# Reading an antibody interface with a DUF1064 protein

The target, a DUF1064 domain-containing protein: MKIGNVSAIVRNKYHNRRTKGFDSAKEWRRNKELETLQRVGEISELNRQVPFVLMPSYTISDETTKQGFRTVREIRYIADFTYRLKDGTRIIEDVKGMQTDVFKLKRKLLERKIALGVIEGEFRIY

The starting antibody Fv: VH: EVQLQESGTELVKPGASVKISCKASGYTFTDYYMHWVKQRPEQGLEWIGYINPKSGFTKYNEKFKVKATLTADQSSSTAYMQLNSLTSEDSAVYFCKRVSPWDPSLDYWGQGTTLTVSS VL: DIELTQSPSSLSASLGGKVTITCKASQDIVELYGWYQHKPGKGPRLLIHYTSALQPGIPSRFRGSGSGRDYSFSISNLEGGDIATYYCLQGRYPRTFGGGTKLEIK

A model of the two together, with the target as the first chain:
């Protein structure tokens, strides 16, 4: 099974102007808000640009190659932020931007892993 | 090479406390959670809880919330589990297990610590 | 808590044979976290992740399947090295294991 082009997702994130190491001005402002919340103790464990592996890489038979196989590259979802609320709930946050078809697919895959308990958290779009 | 080296066999008396160690090497200790699992022959495997070594955050199975206390020492890359008020029900093999908080990868378990509680 | 009822509790089979172990959840769990092999003196080993995905280096004679509440695990072409206790695991908190299945090979 082929899942959407990872390059297309990266390109969508970089469509916005980068602001002080963030993909958009909205992300930069959200980071400032979250930093303040962490400073005052309302959240903890703030992380940025968190990669979640949705599908690990693997080898598939391919008679069109010299070796008879090829590597299928992993698929990642990169969350803008993760952090914990005071009650211990972990938040996986994406700052609202362009919601492409690839993003929607990756969201479904991520939410499945959350439902399985493999990835602990609650997914939110800011 | 990822390795999790647990403390060896522990023989303790009822009512005492014990602190089991799990020393990690071959990876960045603070990037992964440490889970703990209890094994008894008749009861199989039971999940105890986890600690995030970076923040100290813990989550416990309610069955073990009073019995066990999870800690971690970043400077020694060692996770600890303290078991209190020991009884014969605590006699078991205890495993530490490294788990990615973002996605499970290759499974890495310690060799187990055998705890025997007897008078 | 989500209970996993694993059956059978023990199995005896011949070299080269096939065995099947089942794991039934007390509620819909979407997918099983995985299947573990445990041999004495070693830590458990994850064989299958996500109901049916083989871990790297695990031969295809190990298989997993299922959905909802009902999951199964099979080993074909049994080898002496397959003597172990096998466990299913569900991944929601608190995480819970099946009761285990001891496999012996005659």
């Amino acid at each position: 099974m082929k899942i959407g082009n990872v390059s297309a997702i990266v390109r969508n994130k970089y469509h916005n102007r980068r602001t002080k190491g963030f993909d958009s001005a909205k992300e930069w402002r959200r980071n400032k808000e979250l930093e303040t919340l962490q400073r005052v103790g309302e959240i903890s464990e703030l992380n940025r640009q968190v990669p979640f592996v949705l599908m690990p890489s693997y080898t598939i038979s391919d008679e069109t190659t010299k070796q008879g196989f090829r590597t299928v590259r992993e698929i990642r979802y990169i969350a803008d932020f993760t952090y914990r609320l005071k009650d211990g709930t972990r938040i996986i946050e994406d700052v609202k931007g362009m919601q492409t078809d690839v993003f929607k697919l990756k969201r479904k895959l991520l939410e499945r892993k959350i439902a399985l308990g493999v990835i602990e958290g609650e997914f939110r779009i800011y | 090479e990822v390795q999790l080296q647990e403390s060896g066999t522990e023989l303790v008396k009822p009512g005492a406390s014990v602190k089991i160690s799990c020393k990690a090497s071959g990876y960045t200790f603070t990037d992964y959670y440490m889970h703990w699992v209890k094994q008894r022959p008749e009861q199989g495997l039971e999940w105890i809880g986890y600690i995030n070594p970076k923040s100290g955050f813990t989550k416990y199975n309610e069955k073990f919330k009073v019995k066990a206390t999870l800690t971690a020492d970043q400077s020694s890359s060692t996770a600890y589990m303290q078991l209190n008020s020991l009884t014969s029900e605590d006699s078991a093999v205890y495993f530490c297990k490294r788990v990615s908080p973002w996605d499970p990868s290759l499974d890495y378990w310690g060799q187990g610590t055998t705890l025997t509680v007897s008078s | 808590d989500i209970e996993l009822t694993q059956s059978p509790s023990s199995l005896s089979a011949s070299l080269g044979g096939k065995v099947t172990i089942t794991c039934k959840a007390s509620q819909d769990i979407v997918e099983l976290y995985g299947w573990y092999q445990h041999k004495p003196g070693k830590g458990p080993r994850l064989l299958i992740h996500y109901t049916s995905a083989l871990q790297p280096g695990i031969p295809s004679r190990f298989r997993g399947s299922g959905s909802g509440r009902d999951y199964s695990f099979s080993i074909s072409n049994l080898e002496g090295g397959d003597i172990a206790t096998y466990y299913c695991l569900q991944g929601r908190y608190p995480r819970t294991f099946g009761g285990g299945t001891k496999l012996e090979i005659k």

HC and LC mark the antibody's heavy and light chains, each numbered sequentially. All structures and binding effects here come from computation, not measurement.

The site spans strands, loops and a helix. HC CDR-H2 meets target Glu45, Arg84 and Glu120, while HC CDR-H3 lies against hydrophobic residues, including target Phe52, Val53 and Val118. The LC faces the helix carrying target Arg112, Lys113 and Leu116. Each mutant is compared with the parent, the best design so far.

## The edges of the site

What happens when HC K54Q replaces a CDR-H2 lysine with a neutral amide?

Result: The calculation favors the mutant, which becomes the parent. HC Lys54 only grazes target Asn47, and glutamine brushes target Glu45, Leu46 and Asn47. Such faint contacts do not explain the gain.

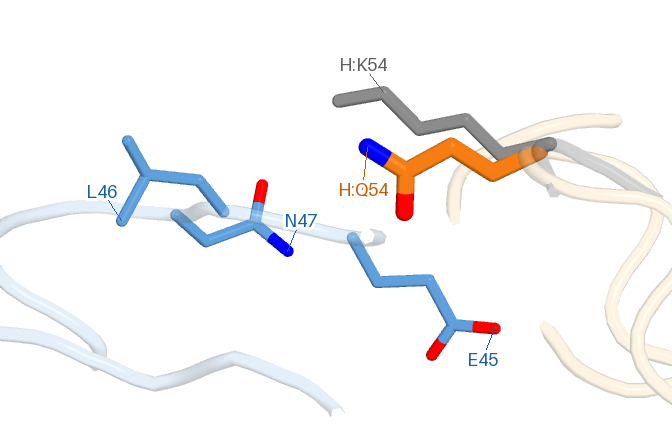
HC K54Q near target Glu45, Leu46 and Asn47, with the old side chain gray, the new one orange and target residues blue. In every panel, a dashed line is a polar contact in that particular model; the description keeps to bonds found in a majority of the models.

How does LC E31L, trading charge for hydrocarbon in CDR-L1, fare?

Result: A far weaker binder is expected. LC Glu31 rests against target Arg112 and Leu116 and forms a salt bridge with the arginine. With leucine, the antibody cannot be placed reliably. Leucine could supply packing but no charge, so the salt bridge probably matters.

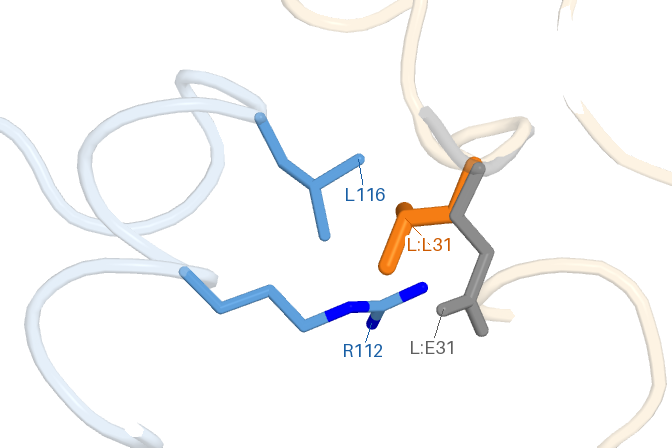
LC E31L, overlaid on the parent's pose, with target Arg112 and Leu116.

What about leucine for a CDR-H1 tyrosine, HC Y32L?

Result: This swap is strongly disfavored by the calculation. HC Tyr32 has no consistent target contact, yet the mutant's pose is uncertain. The contacts offer no explanation, though the ring may support its own loop.

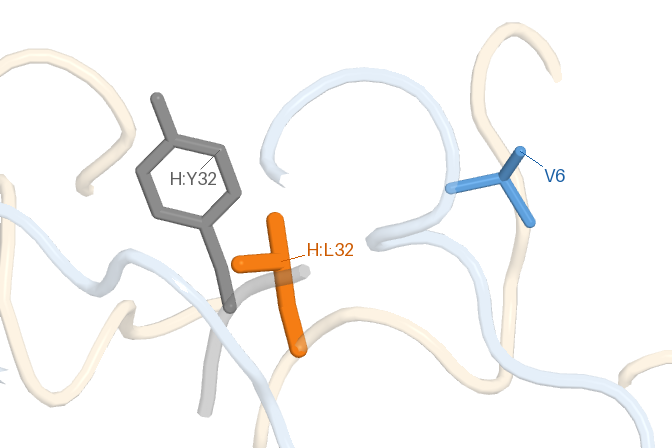
HC Y32L, shown with target Val6.

Suppose HC Q54N shortens the new glutamine by one methylene. What follows?

Result: Predicted binding is much weaker. The light touch of HC Gln54 on target Glu45, Leu46 and Asn47 gives way to a complex with no dependable arrangement. Both lysine and glutamine are longer than asparagine and fare better, so reach or backbone preference may be involved.

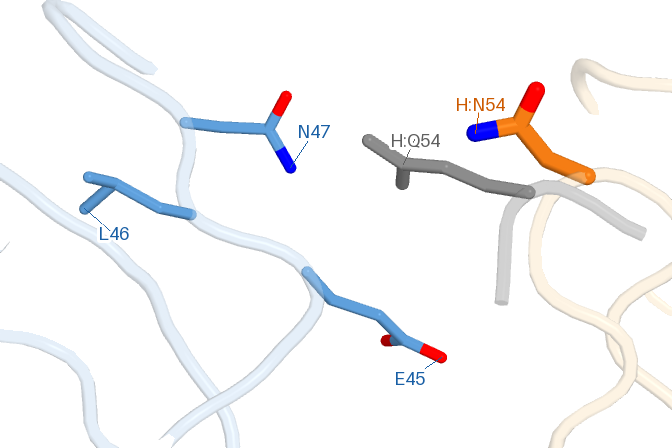
HC Q54N beside target Glu45, Leu46 and Asn47.

## Tyrosines facing basic residues

What does a larger ring do in CDR-H1, with HC Y33W?

Result: The mutant is expected to be a stronger binder and is carried forward. HC Tyr33 hydrogen-bonds to target Arg84, whereas tryptophan lies against target Arg90 and Glu120. Its broad face plausibly suits the aliphatic stems of these charged residues.

Elsewhere, HC Pro104 picks up target Ile119, LC Tyr93 gains a hydrogen bond to target Glu120, and LC Val30 loses contact with target Arg112.

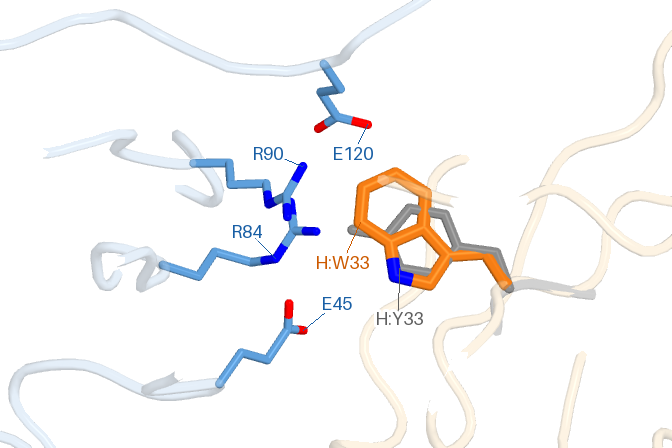
HC Y33W among target Glu45, Arg84, Arg90 and Glu120.

And if LC Y50E exchanges a CDR-L2 ring for an acid?

Result: The swap is favored by the calculation and joins the parent. Just before it, LC Tyr50 hydrogen-bonds to target Arg112 and leans on target Leu116. Glutamate instead makes a salt bridge with target Lys113 and contacts target Val118. LC Val30 regains target Arg112, while LC Tyr93 lets go of target Glu120. Together with LC E31L, this suggests that the basic helix is well matched by acidic partners.

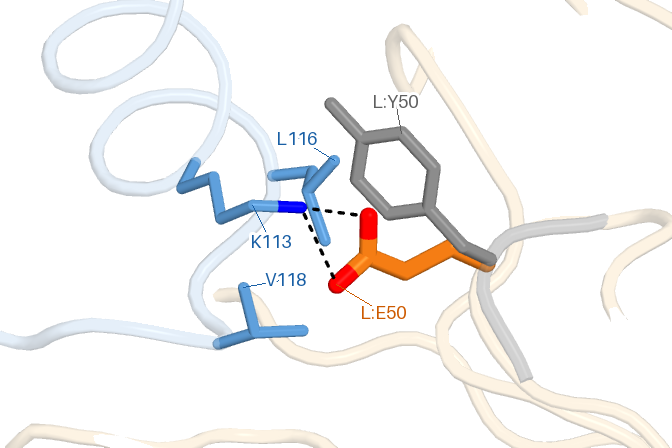
LC Y50E with target Lys113, Leu116 and Val118, the old binder overlaid on the new pose.

## The CDR-H2 and CDR-H3 surface

What comes of removing a CDR-H3 side chain through HC D103G?

Result: Predicted binding is about unchanged, so the parent stays. HC Asp103 sits against target Val53, while glycine only skims target Val53, Val118 and Ile119. The pose shifts, moving HC Pro104 from target Val118 and Ile119 onto Val53. LC Glu50 adds packing against target Lys113, and LC Tyr93 recovers its hydrogen bond to target Glu120. Gains and losses may cancel.

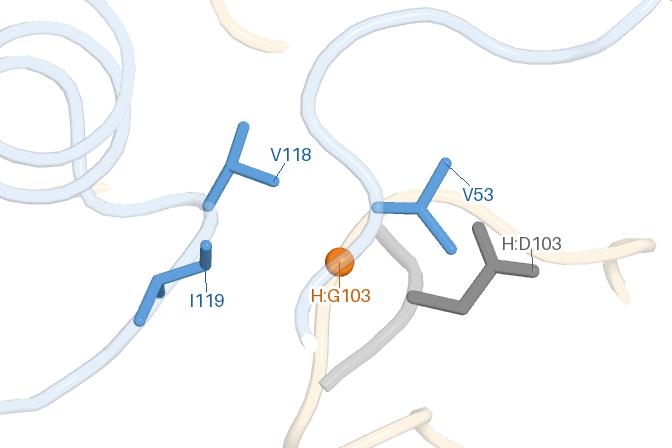
HC D103G near target Val53, Val118 and Ile119.

How does the interface respond to an added hydroxyl, HC F57Y?

Result: The calculation has no clear preference, and phenylalanine is retained. Either ring covers target Arg84 and Gly88, which suggests that the ring does the work. A new hydrogen bond between HC Gln54 and target Asn47 brings no evident benefit.

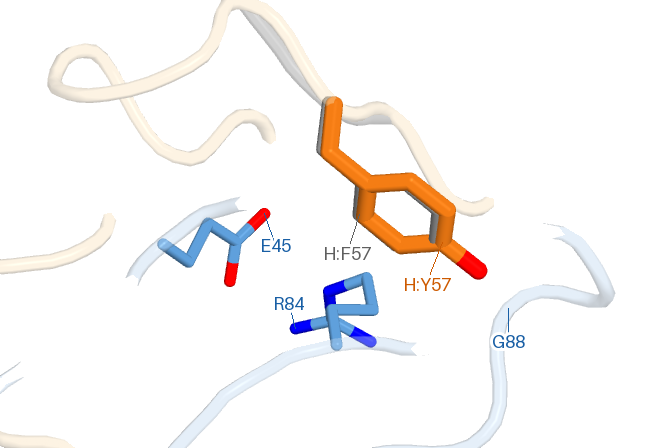
HC F57Y with target Glu45, Arg84 and Gly88.

What should we expect from HC Y50D, an acid in place of a CDR-H2 tyrosine?

Result: The mutant is predicted to bind far more weakly. HC Tyr50 hydrogen-bonds to target Arg84 and Glu120 and presses against the latter. Aspartate keeps no lasting contact. It is probably too short to span this pair, and the target glutamate may repel it.

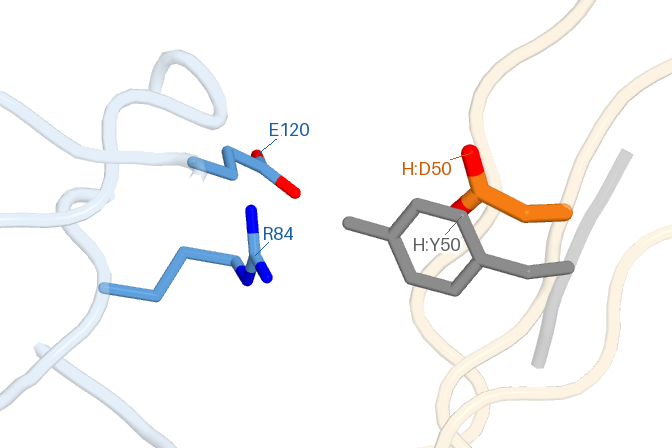
HC Y50D facing target Arg84 and Glu120.

What if HC P101N puts a polar residue in place of a CDR-H3 proline?

Result: The calculation disfavors it. The backbone of HC Pro101 hydrogen-bonds to target Arg90, whereas asparagine makes only glancing contact with target Arg90, Val118, Ile119 and Glu120. The pose shifts, and HC Pro104 loses target Ile119. Proline restricts backbone rotation, so it may hold this loop in a shape that fits.

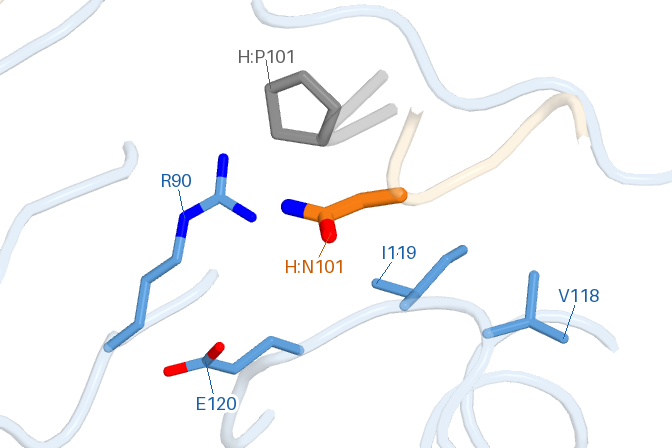
HC P101N near target Arg90, Val118, Ile119 and Glu120.

HC F57E offers target Arg84 an acid instead of a ring. How does that turn out?

Result: Much weaker binding is expected. HC Phe57 lies across target Arg84 and Gly88, but glutamate finds no steady partner and the antibody adopts a different pose. A nearby opposite charge does not guarantee a salt bridge, and losing the flat packing surface is a likely cost.

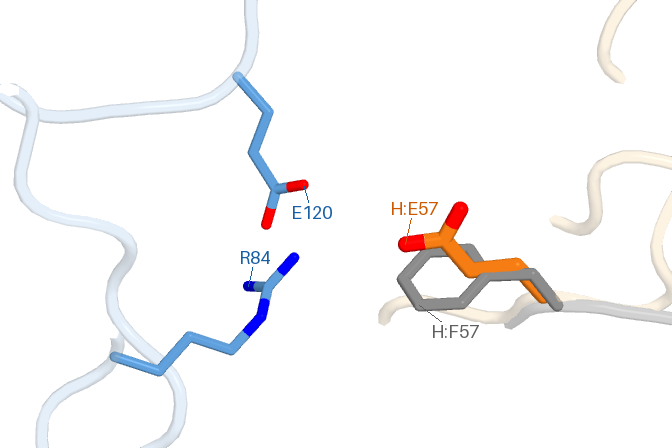
HC F57E with target Arg84 and Glu120, the old binder overlaid on the new pose.

Where does the neutral counterpart, HC F57Q, land?

Result: It is expected to be a weaker binder than the parent, though by less than the glutamate mutant. Glutamine keeps the ring's contact with target Arg84 but misses target Gly88. Taken together, the swaps here suggest that an aromatic face fits best and that negative charge adds a penalty.

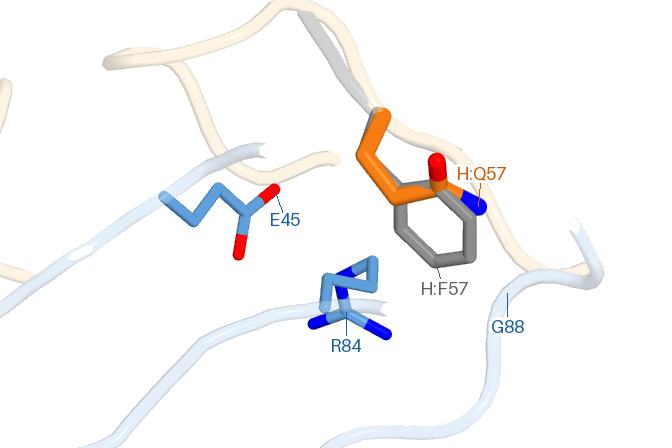
HC F57Q beside target Glu45, Arg84 and Gly88.

## Partners of the target's loops

What happens when LC Y33M replaces a CDR-L1 ring with a flexible hydrophobic chain?

Result: The calculation strongly disfavors this mutant. LC Tyr33 rests on target Val118, while methionine makes no persistent contact. In the shifted pose, LC Leu32 reaches target Leu116 and Val118, and LC Glu50 meets target Pro56.

However, HC Lys59 loses its salt bridge to target Glu120, HC Pro104 leaves target Ile119, and LC Glu31 no longer packs against target Arg112. The rigid ring may help position both chains.

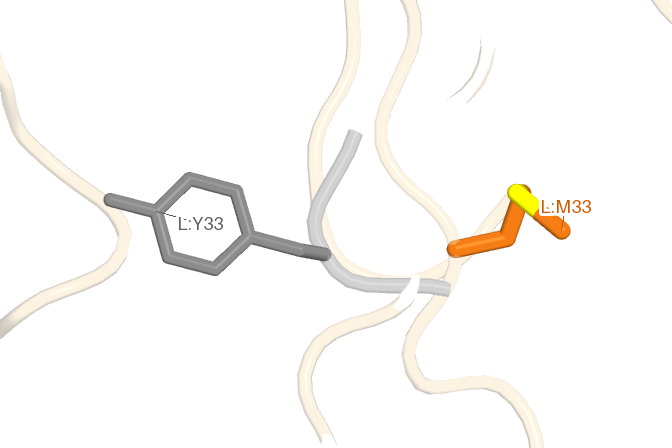
LC Y33M, the old binder overlaid on the new pose, with no target residue near enough to draw.

How does an acid near target Arg90, HC P101E, compare with the proline?

Result: It is expected to give a far weaker binder. In place of proline's backbone hydrogen bond, glutamate forms a salt bridge with target Arg90. It also contacts target Ile119, which HC Pro104 loses. Asparagine costs that same HC Pro104 contact, so loop shape may count for more than an attractive new charge pair.

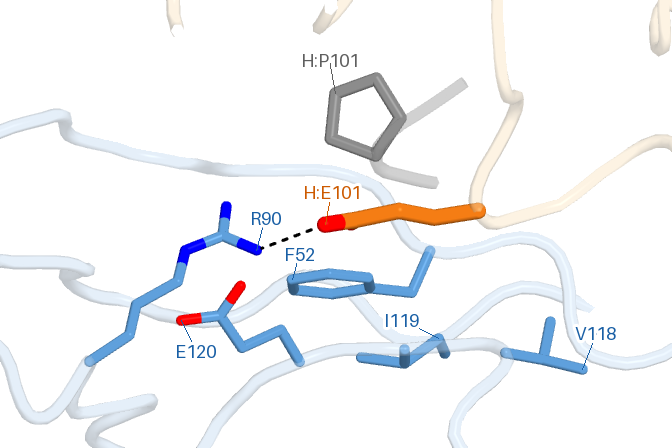
HC P101E with target Phe52, Arg90, Val118, Ile119 and Glu120, the old binder overlaid on the new pose.

What does HC N52D do by adding charge while keeping nearly the same shape?

Result: The swap is heavily disfavored by the calculation. HC Asn52 nestles against target Glu45 and hydrogen-bonds to it. Aspartate instead pairs with target Arg11 in a different pose. Its side chain cannot donate the original hydrogen bond and probably repels target Glu45.

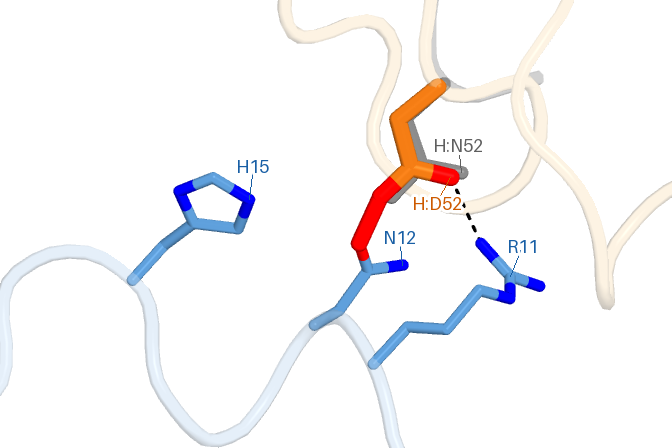
HC N52D with target Arg11, Asn12 and His15, the old binder overlaid on the new pose.

## The whole interface

The best design combines HC K54Q, HC Y33W and LC Y50E. Its interface is confidently modelled, and it is expected to be a far stronger binder than the starting antibody.

Its sequence: VH: EVQLQESGTELVKPGASVKISCKASGYTFTDYWMHWVKQRPEQGLEWIGYINPQSGFTKYNEKFKVKATLTADQSSSTAYMQLNSLTSEDSAVYFCKRVSPWDPSLDYWGQGTTLTVSS VL: DIELTQSPSSLSASLGGKVTITCKASQDIVELYGWYQHKPGKGPRLLIHETSALQPGIPSRFRGSGSGRDYSFSISNLEGGDIATYYCLQGRYPRTFGGGTKLEIK

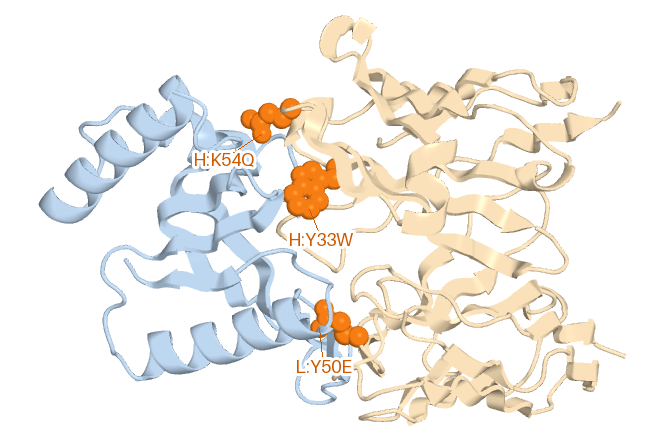
The final complex, with the target pale blue, the antibody pale orange and the changed side chains as orange spheres.

So what does this target want? Along its helix, the predictions favor acids: LC Glu31 for target Arg112 and LC Glu50 for target Lys113. Elsewhere they favor rings, with HC Trp33 against target Arg90 and Glu120, HC Tyr50 spanning target Arg84 and Glu120, phenylalanine or tyrosine at HC position 57, and LC Tyr33 on target Val118. They also prefer the neutral amides HC Asn52 and Gln54 near target Glu45, and HC Pro101 in the loop whose Trp102 and Pro104 cover the target's hydrophobic patch.

The predictions argue against acids at HC positions 50, 52, 57 and 101, even where a new salt bridge appears. They also discourage leucine for HC Tyr32 and asparagine for HC Gln54, positions that seem to matter despite making little or no contact with the target.